# Mutations in a nanobody against a YchJ-like protein

The target was a YchJ-like middle NTF2-like domain-containing protein from Corynebacterium.

Target sequence: MMCPCGSGTPYEQCCGVYHRGAPAPTPEALMRSRYTAFVRGDAAYLHRTHAPETRPARYELDPNIQYFALKVHSAVGNTVEFSAHYLVKNQPTAAIPGGILAGLGEGIPGVQRELSRFRKEGNQWLYVAGTMKADAKTGGSP

Starting nanobody, numbered sequentially: QVQLQESGGGLVQAGGSLRLSCAASGNSNAINNMGWYRQAPGKEREFVAAIRGPAILDYADSVKGRFTISRDNAKNTVYLQMNSLKPEDTAVYYCASLDGRYWGQGTQVTVSS

Predicted structure:
Amino acid sequence: MMCPCGSGTPYEQCCGVYHRGAPAPTPEALMRSRYTAFVRGDAAYLHRTHAPETRPARYELDPNIQYFALKVHSAVGNTVEFSAHYLVKNQPTAAIPGGILAGLGEGIPGVQRELSRFRKEGNQWLYVAGTMKADAKTGGSP
Amino acid sequence: QVQLQESGGGLVQAGGSLRLSCAASGNSNAINNMGWYRQAPGKEREFVAAIRGPAILDYADSVKGRFTISRDNAKNTVYLQMNSLKPEDTAVYYCASLDGRYWGQGTQVTVSS
């Protein structure tokens, strides 16, 4: 029931408002609603909120990608920087040790850190494009 | 700087299957924005399939339903599973970064009728 975007608000009062048709009021709100659409598999929402000049002809979502956490680092002007954490399931060459409990939280973790740009068209924000960022390393790495 | 190495090409009869691999080195995020392209003799290079960020899969109409792009993040490798192959699929297949900066050497796929 809590919104997947991590706002601390139930889905129906958070990203669900935008999925049902209300325009997102800010680039951050749009970005959170698009993240939640990825979690929910809502390709139609992703397509209609992606600027036509940069979007793929259709949104086909990889069912082996499972997003599980979102961290927004900044939202300034027409940009949002975030990290989206995901699992890659069903590896083509991976052996399943012992053959037990396949699919229960298994997967290779990854992080999509992106600086996304947005533009407003009429009363609606649209995702334009993003630049991928390297993840911050923890500990003593330079 | 990213280096890309394709493998898995070969000769196969129509209706058959092949799996191509593209091993990337130098950048663990490279495989999240990678594509497959192909070029038949005397023709321009054409788009086949891509991963656009981790979650979006994109296919040319001519291969949709027959080809599947996938990845193994642990091996930093992108795959192209090609099923129901046709003579028209005969080409050199290249993997490349979507920004066009890095290209593999290519692997030959020949489909006999």

All structures and effects on binding were computational predictions, not measurements.

## Met34→Leu and Ile56→Leu

Met34→Leu in CDR1 with Ile56→Leu in CDR2 left the nanobody a stronger predicted binder. Position 34 had no stable target contact either way. Ile56 had rested against target Phe38 and Tyr59, whereas leucine met target Pro56, Tyr59 and Glu60. Elsewhere, binder Asn29 gained hydrogen bonds to the target backbone at Arg113 and Lys133, and binder Arg71 lost a salt bridge to target Asp62. The double mutant became the parent sequence, the best design so far and the basis for further mutation.

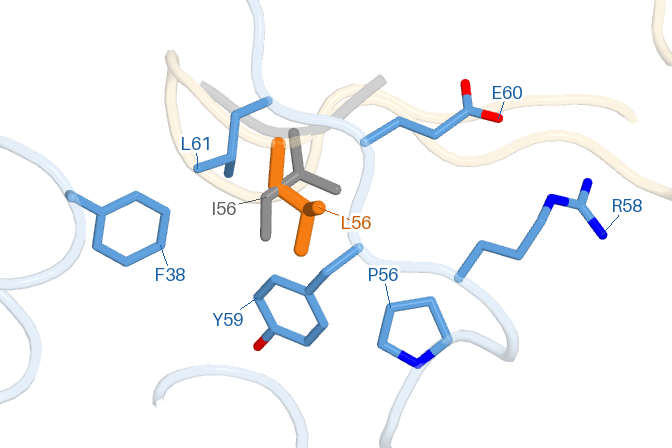
Ile56→Leu, with the old side chain gray, the new one orange and target residues, including Phe38, Pro56 and Tyr59, blue. These views use one predicted model apiece and draw its polar contacts as dashes; only those that persist from model to model count as bonds in the text.

## Pro54→Arg and Leu56→Val

With Pro54→Arg and Leu56→Val in CDR2, predicted binding fell sharply. Pro54 had sat among target Ile65, Tyr67, Tyr86 and Gln112, a largely uncharged patch that may accommodate a long, charged arginine poorly. However, the variant could not be placed reliably on the target, and neither mutation could be blamed alone.

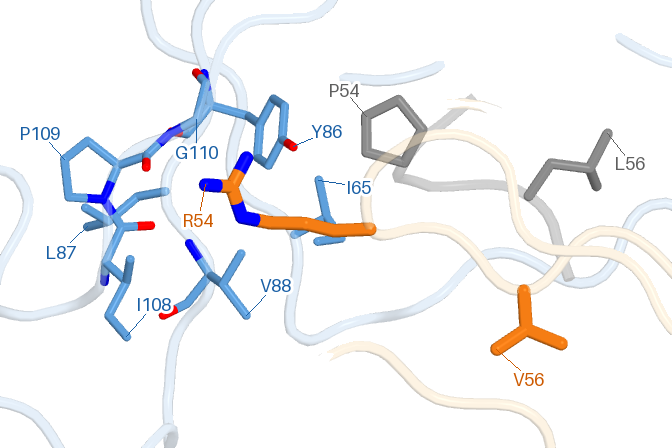
Pro54→Arg and Leu56→Val overlaid on the parent pose, near target Ile65, Tyr86 and Val88.

## Asn27→Leu and Asn32→Thr

The CDR1 mutations Asn27→Leu and Asn32→Thr were expected to leave binding about as it was. Leu27 lost contact with target Ala134. Asn32 had hydrogen-bonded to target Tyr86 and the Val111 backbone, while threonine only grazed Tyr86. The binder shifted, losing its Asn29 hydrogen bonds but regaining the Arg71 salt bridge to target Asp62, which may have partly compensated. The parent sequence was retained.

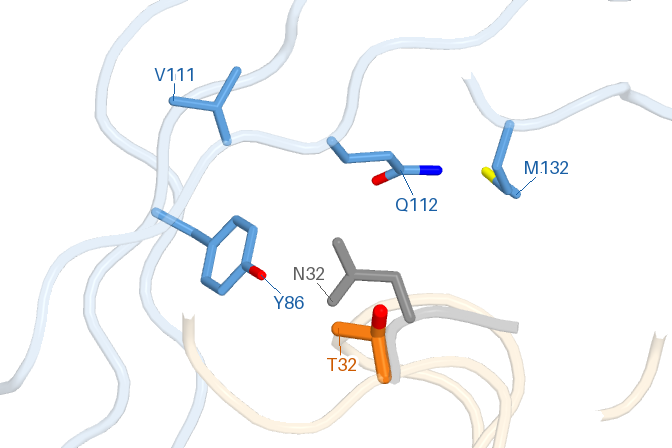
Asn32→Thr with target Tyr86, Val111, Gln112 and Met132.

## Tyr59→Arg and Leu98→Gly

The variant carrying Tyr59→Arg and Leu98→Gly was predicted to be better able to bind the target. In CDR2, binder Tyr59 had made a backbone hydrogen bond to target Arg58. Arginine instead formed a salt bridge with target Glu60, despite lying near the like charge of Arg58. Position 98 in CDR3 made no lasting contact before or after, though an indirect contribution could not be excluded. Both mutations entered the parent sequence.

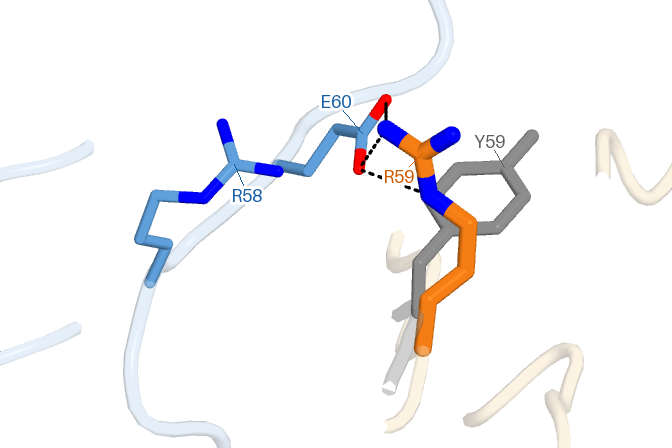
Tyr59→Arg beside target Arg58 and Glu60.

## Asp58→Arg and Arg59→Lys

After Asp58→Arg and Arg59→Lys in CDR2, the complex was predicted to form less readily. Binder position 58 still touched target Pro56, and lysine preserved the salt bridge to target Glu60. However, binder Leu56 parted from target Pro56, and binder Asn32 from target Met132. Added positive charge near target Arg58 may have been unfavorable. Neither mutation was kept.

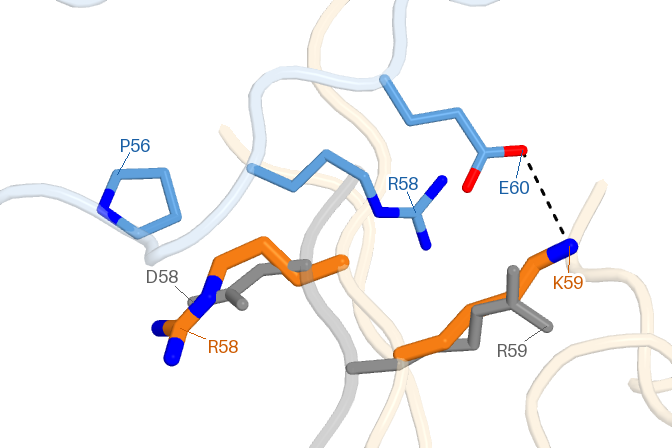
Asp58→Arg and Arg59→Lys with target Pro56, Arg58 and Glu60.

## Leu56→Ile

The reversion Leu56→Ile amounted to a large loss in predicted binding. Isoleucine kept target Tyr59 but exchanged Pro56 for Phe38, and binder Asn32 lost contacts with target Tyr86, Val111 and Gln112. Because the two side chains are isomers, shape was the likely cause: branching next to the backbone may have seated CDR2 differently and disturbed CDR1. Leucine stayed.

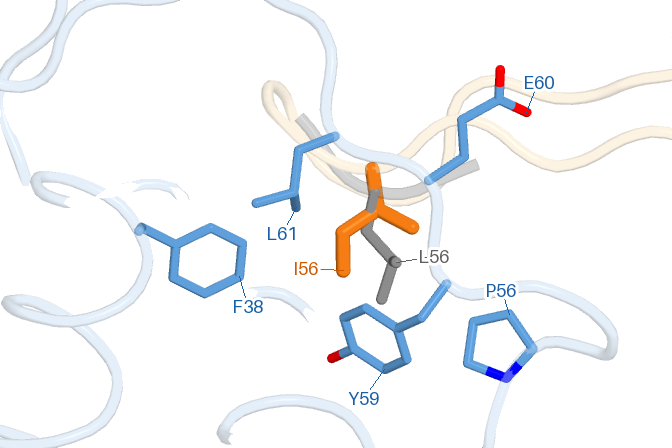
Leu56→Ile among target Phe38, Pro56 and Tyr59.

## Leu56→Pro

Leu56→Pro left the nanobody a far weaker predicted binder. Leucine had lain against target Pro56 and Tyr59, but the variant yielded no dependable complex for comparison. Proline restricts the backbone and might have distorted the adjoining stretch, where binder Ala55 and Leu57 hydrogen-bonded to the target's main chain. The mutation was dropped.

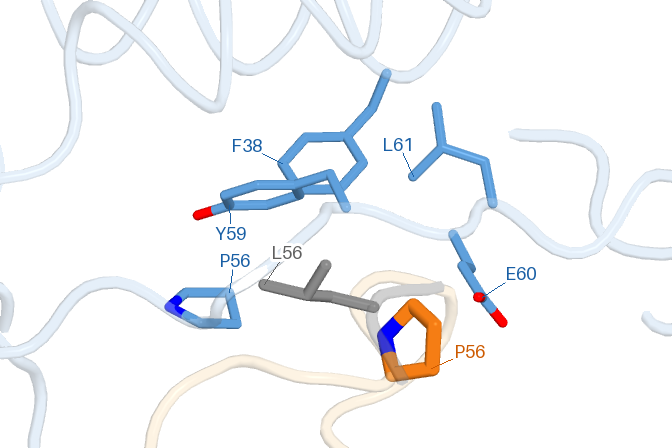
Leu56→Pro with target Phe38, Pro56, Tyr59 and Glu60.

## Asn29→Ser

With Asn29→Ser in CDR1, predicted binding went down. Asparagine had touched target Met132 and hydrogen-bonded to the backbone of Arg113 and Lys133. Serine held no steady contact, probably because it was too short to span these partners. Binder Asn32 also lost target Met132, and binder Pro54 lost target Ile65. The parent sequence kept Asn29.

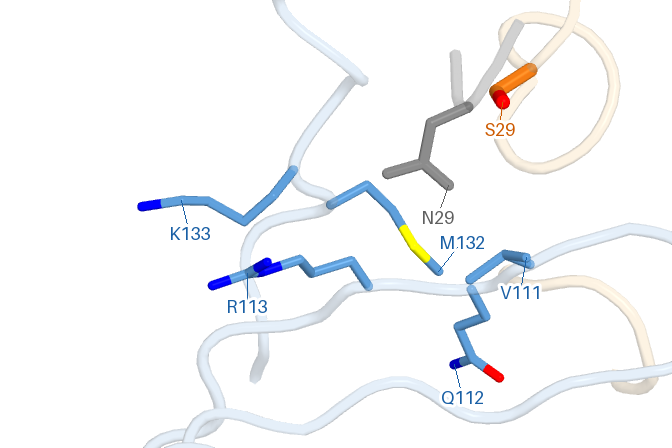
Asn29→Ser near target Arg113, Met132 and Lys133.

## Asn32→Ile and Asn33→Leu

Asn32→Ile and Asn33→Leu in CDR1 were expected to weaken binding greatly. Both positions still touched target Met132, but the nonpolar isoleucine could not replace the hydrogen bonds to target Tyr86 and Val111. Binder Asn29 also lost its bond to target Arg113. Since the Thr32 variant had tolerated similar losses, hydrophobic bulk at either position may have contributed. The pair was discarded.

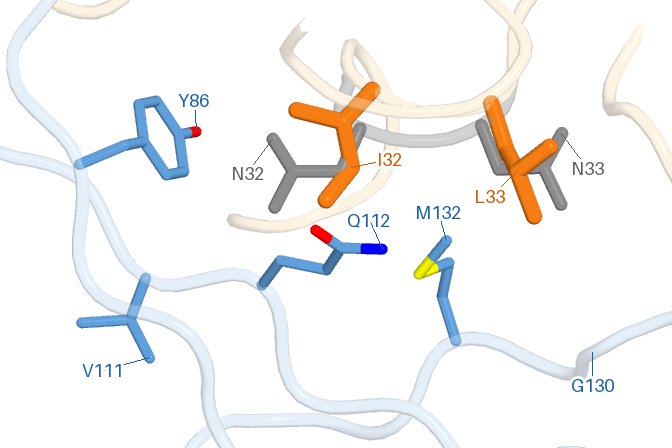
Asn32→Ile and Asn33→Leu with target Tyr86, Gln112 and Met132.

## Ser28→Glu and Arg59→Phe

Together, Ser28→Glu and Arg59→Phe were about neutral for predicted binding. Neither residue at CDR1 position 28 engaged the target consistently. Phe59 leaned on target Glu60 in place of the salt bridge, while Lys64 in the binder framework formed its own bridge to Glu60, possibly making up the difference. The parent sequence was unchanged.

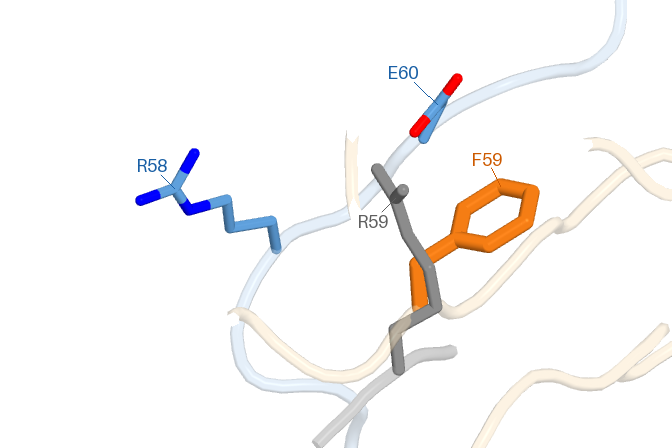
Arg59→Phe beside target Arg58 and Glu60.

## Pro54→Ala

After Pro54→Ala, the complex was predicted to form more readily. Alanine gave up proline's packing against target Ile65 and Gln112, kept Tyr67 and Tyr86, and added a backbone hydrogen bond to Gln112. Removing the proline ring frees a backbone NH and relaxes the loop, either of which could have allowed that bond. Ala54 joined the parent sequence.

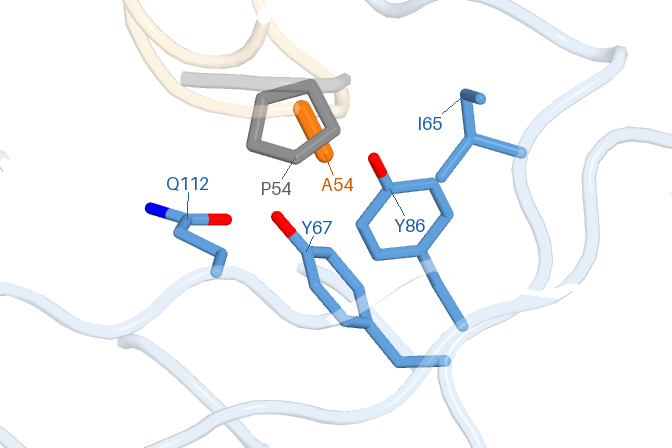
Pro54→Ala among target Ile65, Tyr67, Tyr86 and Gln112.

## Asn29→Tyr and Ala54→Pro

Asn29→Tyr with Ala54→Pro was a setback for predicted binding. Tyrosine lay against target Met132, Lys133 and Ala134 without asparagine's hydrogen bonds to the backbone, and proline removed the hydrogen bond to target Gln112. Both mutations thus traded polar bonds for packing, but their effects were not separated. Neither was adopted.

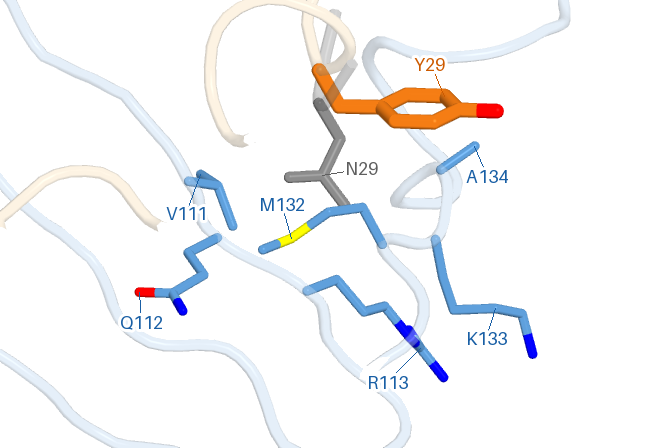
Asn29→Tyr with target Arg113, Met132, Lys133 and Ala134.

## Asn32→Ile and Leu56→Val

Asn32→Ile and Leu56→Val left the nanobody a much weaker predicted binder. Of asparagine's target partners, Ile32 retained only Met132. Val56, branched like isoleucine, likewise exchanged target Pro56 for Phe38. The binder moved on the target and its Asn29 lost both hydrogen bonds, a disruption that either mutation could have caused. The parent sequence stood.

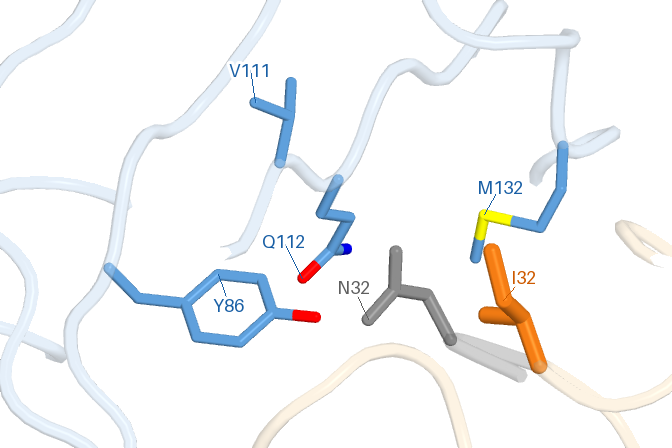
Asn32→Ile near target Tyr86, Val111, Gln112 and Met132.

## Leu56→Ile in the Ala54 background

With Leu56→Ile, now alongside Ala54, predicted binding declined. Isoleucine again contacted target Phe38 instead of Pro56. The penalty was milder than before, perhaps because binder Asn32 held its contacts and binder Arg71 gained a backbone hydrogen bond to target Gln91. Leucine was again retained.

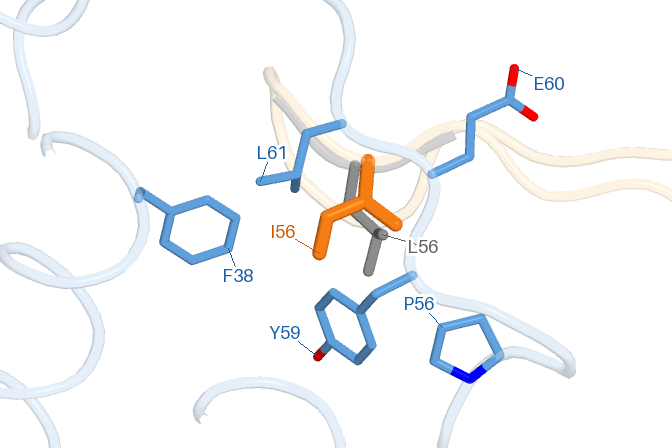
Leu56→Ile with target Phe38, Pro56 and Tyr59.

## Asn29→Tyr and Leu56→Ile

Asn29→Tyr combined with Leu56→Ile was expected to weaken binding severely. Tyr29 touched target Lys133 and Ala134 but made no hydrogen bonds to them, and Ile56 once more met target Phe38. Binder Asn32 and Asn33 also lost packing. The drop exceeded that for Leu56→Ile alone in the same parent sequence, suggesting that tyrosine added a cost. The variant was set aside.

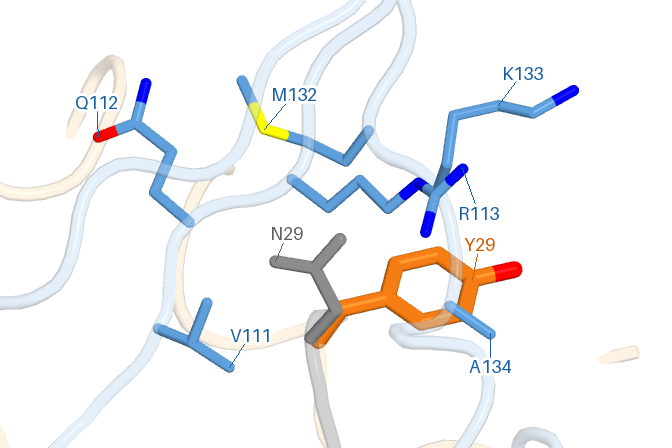
Asn29→Tyr beside target Arg113, Met132, Lys133 and Ala134.

## Ala54→Asn and Leu57→His

The variant with Ala54→Asn and Leu57→His in CDR2 was predicted to be far less able to bind the target. Ala54 had nestled against target Tyr67 and Tyr86, while Leu57 had paired with the backbone of target Glu60 and touched Asp62. More polar side chains may have fitted poorly, but without a trustworthy pose the cause remained unresolved. Neither mutation was kept.

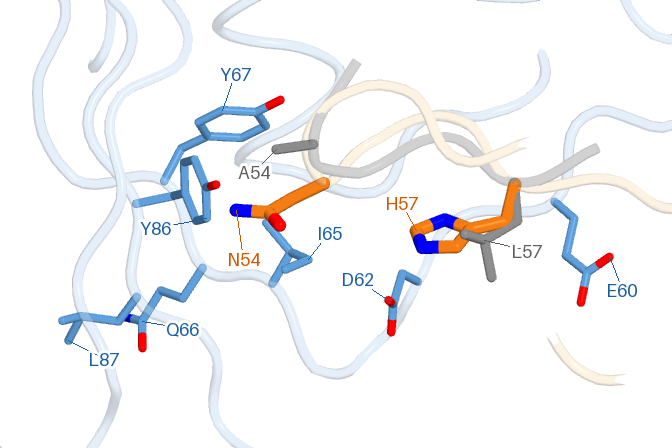
Ala54→Asn and Leu57→His overlaid on the parent pose, near target Glu60, Asp62, Tyr67 and Tyr86.

## Met34→Leu, Pro54→Ala, Ile56→Leu, Tyr59→Arg and Leu98→Gly

The best design carried these five mutations and was predicted to bind far better than the starting nanobody, with a confidently modelled interface.

Final sequence: QVQLQESGGGLVQAGGSLRLSCAASGNSNAINNLGWYRQAPGKEREFVAAIRGAALLDRADSVKGRFTISRDNAKNTVYLQMNSLKPEDTAVYYCASGDGRYWGQGTQVTVSS

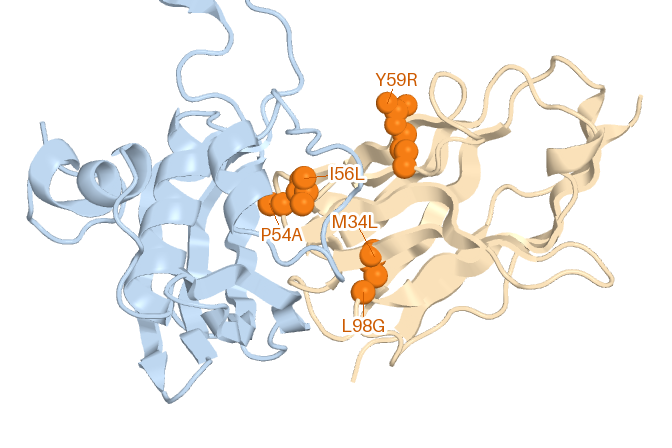
The final complex, with the target pale blue, the binder pale orange and the mutated side chains as orange spheres.

The predictions favored an interface carried by CDR2 and CDR1. In CDR2, binder Ala55 and Leu57 paired with the backbone of target Asp62 and Glu60. Small alanine was preferred at position 54, against target Tyr67 and Tyr86, and leucine at 56, against target Pro56 and Tyr59. Arginine at 59 suited target Glu60, although a variant with phenylalanine did about as well. In CDR1, the predictions favored a hydrogen-bonding asparagine at 29. Asn32 bonded to target Tyr86 and Val111, though a variant with threonine there was tolerated.

The clearest substitutions to avoid were isoleucine or proline at binder position 56, proline at 54, and serine or tyrosine at 29. Evidence from paired mutations alone also argued against isoleucine at 32, leucine at 33, larger polar residues at 54, valine at 56, histidine at 57, and arginine at 58 with lysine at 59.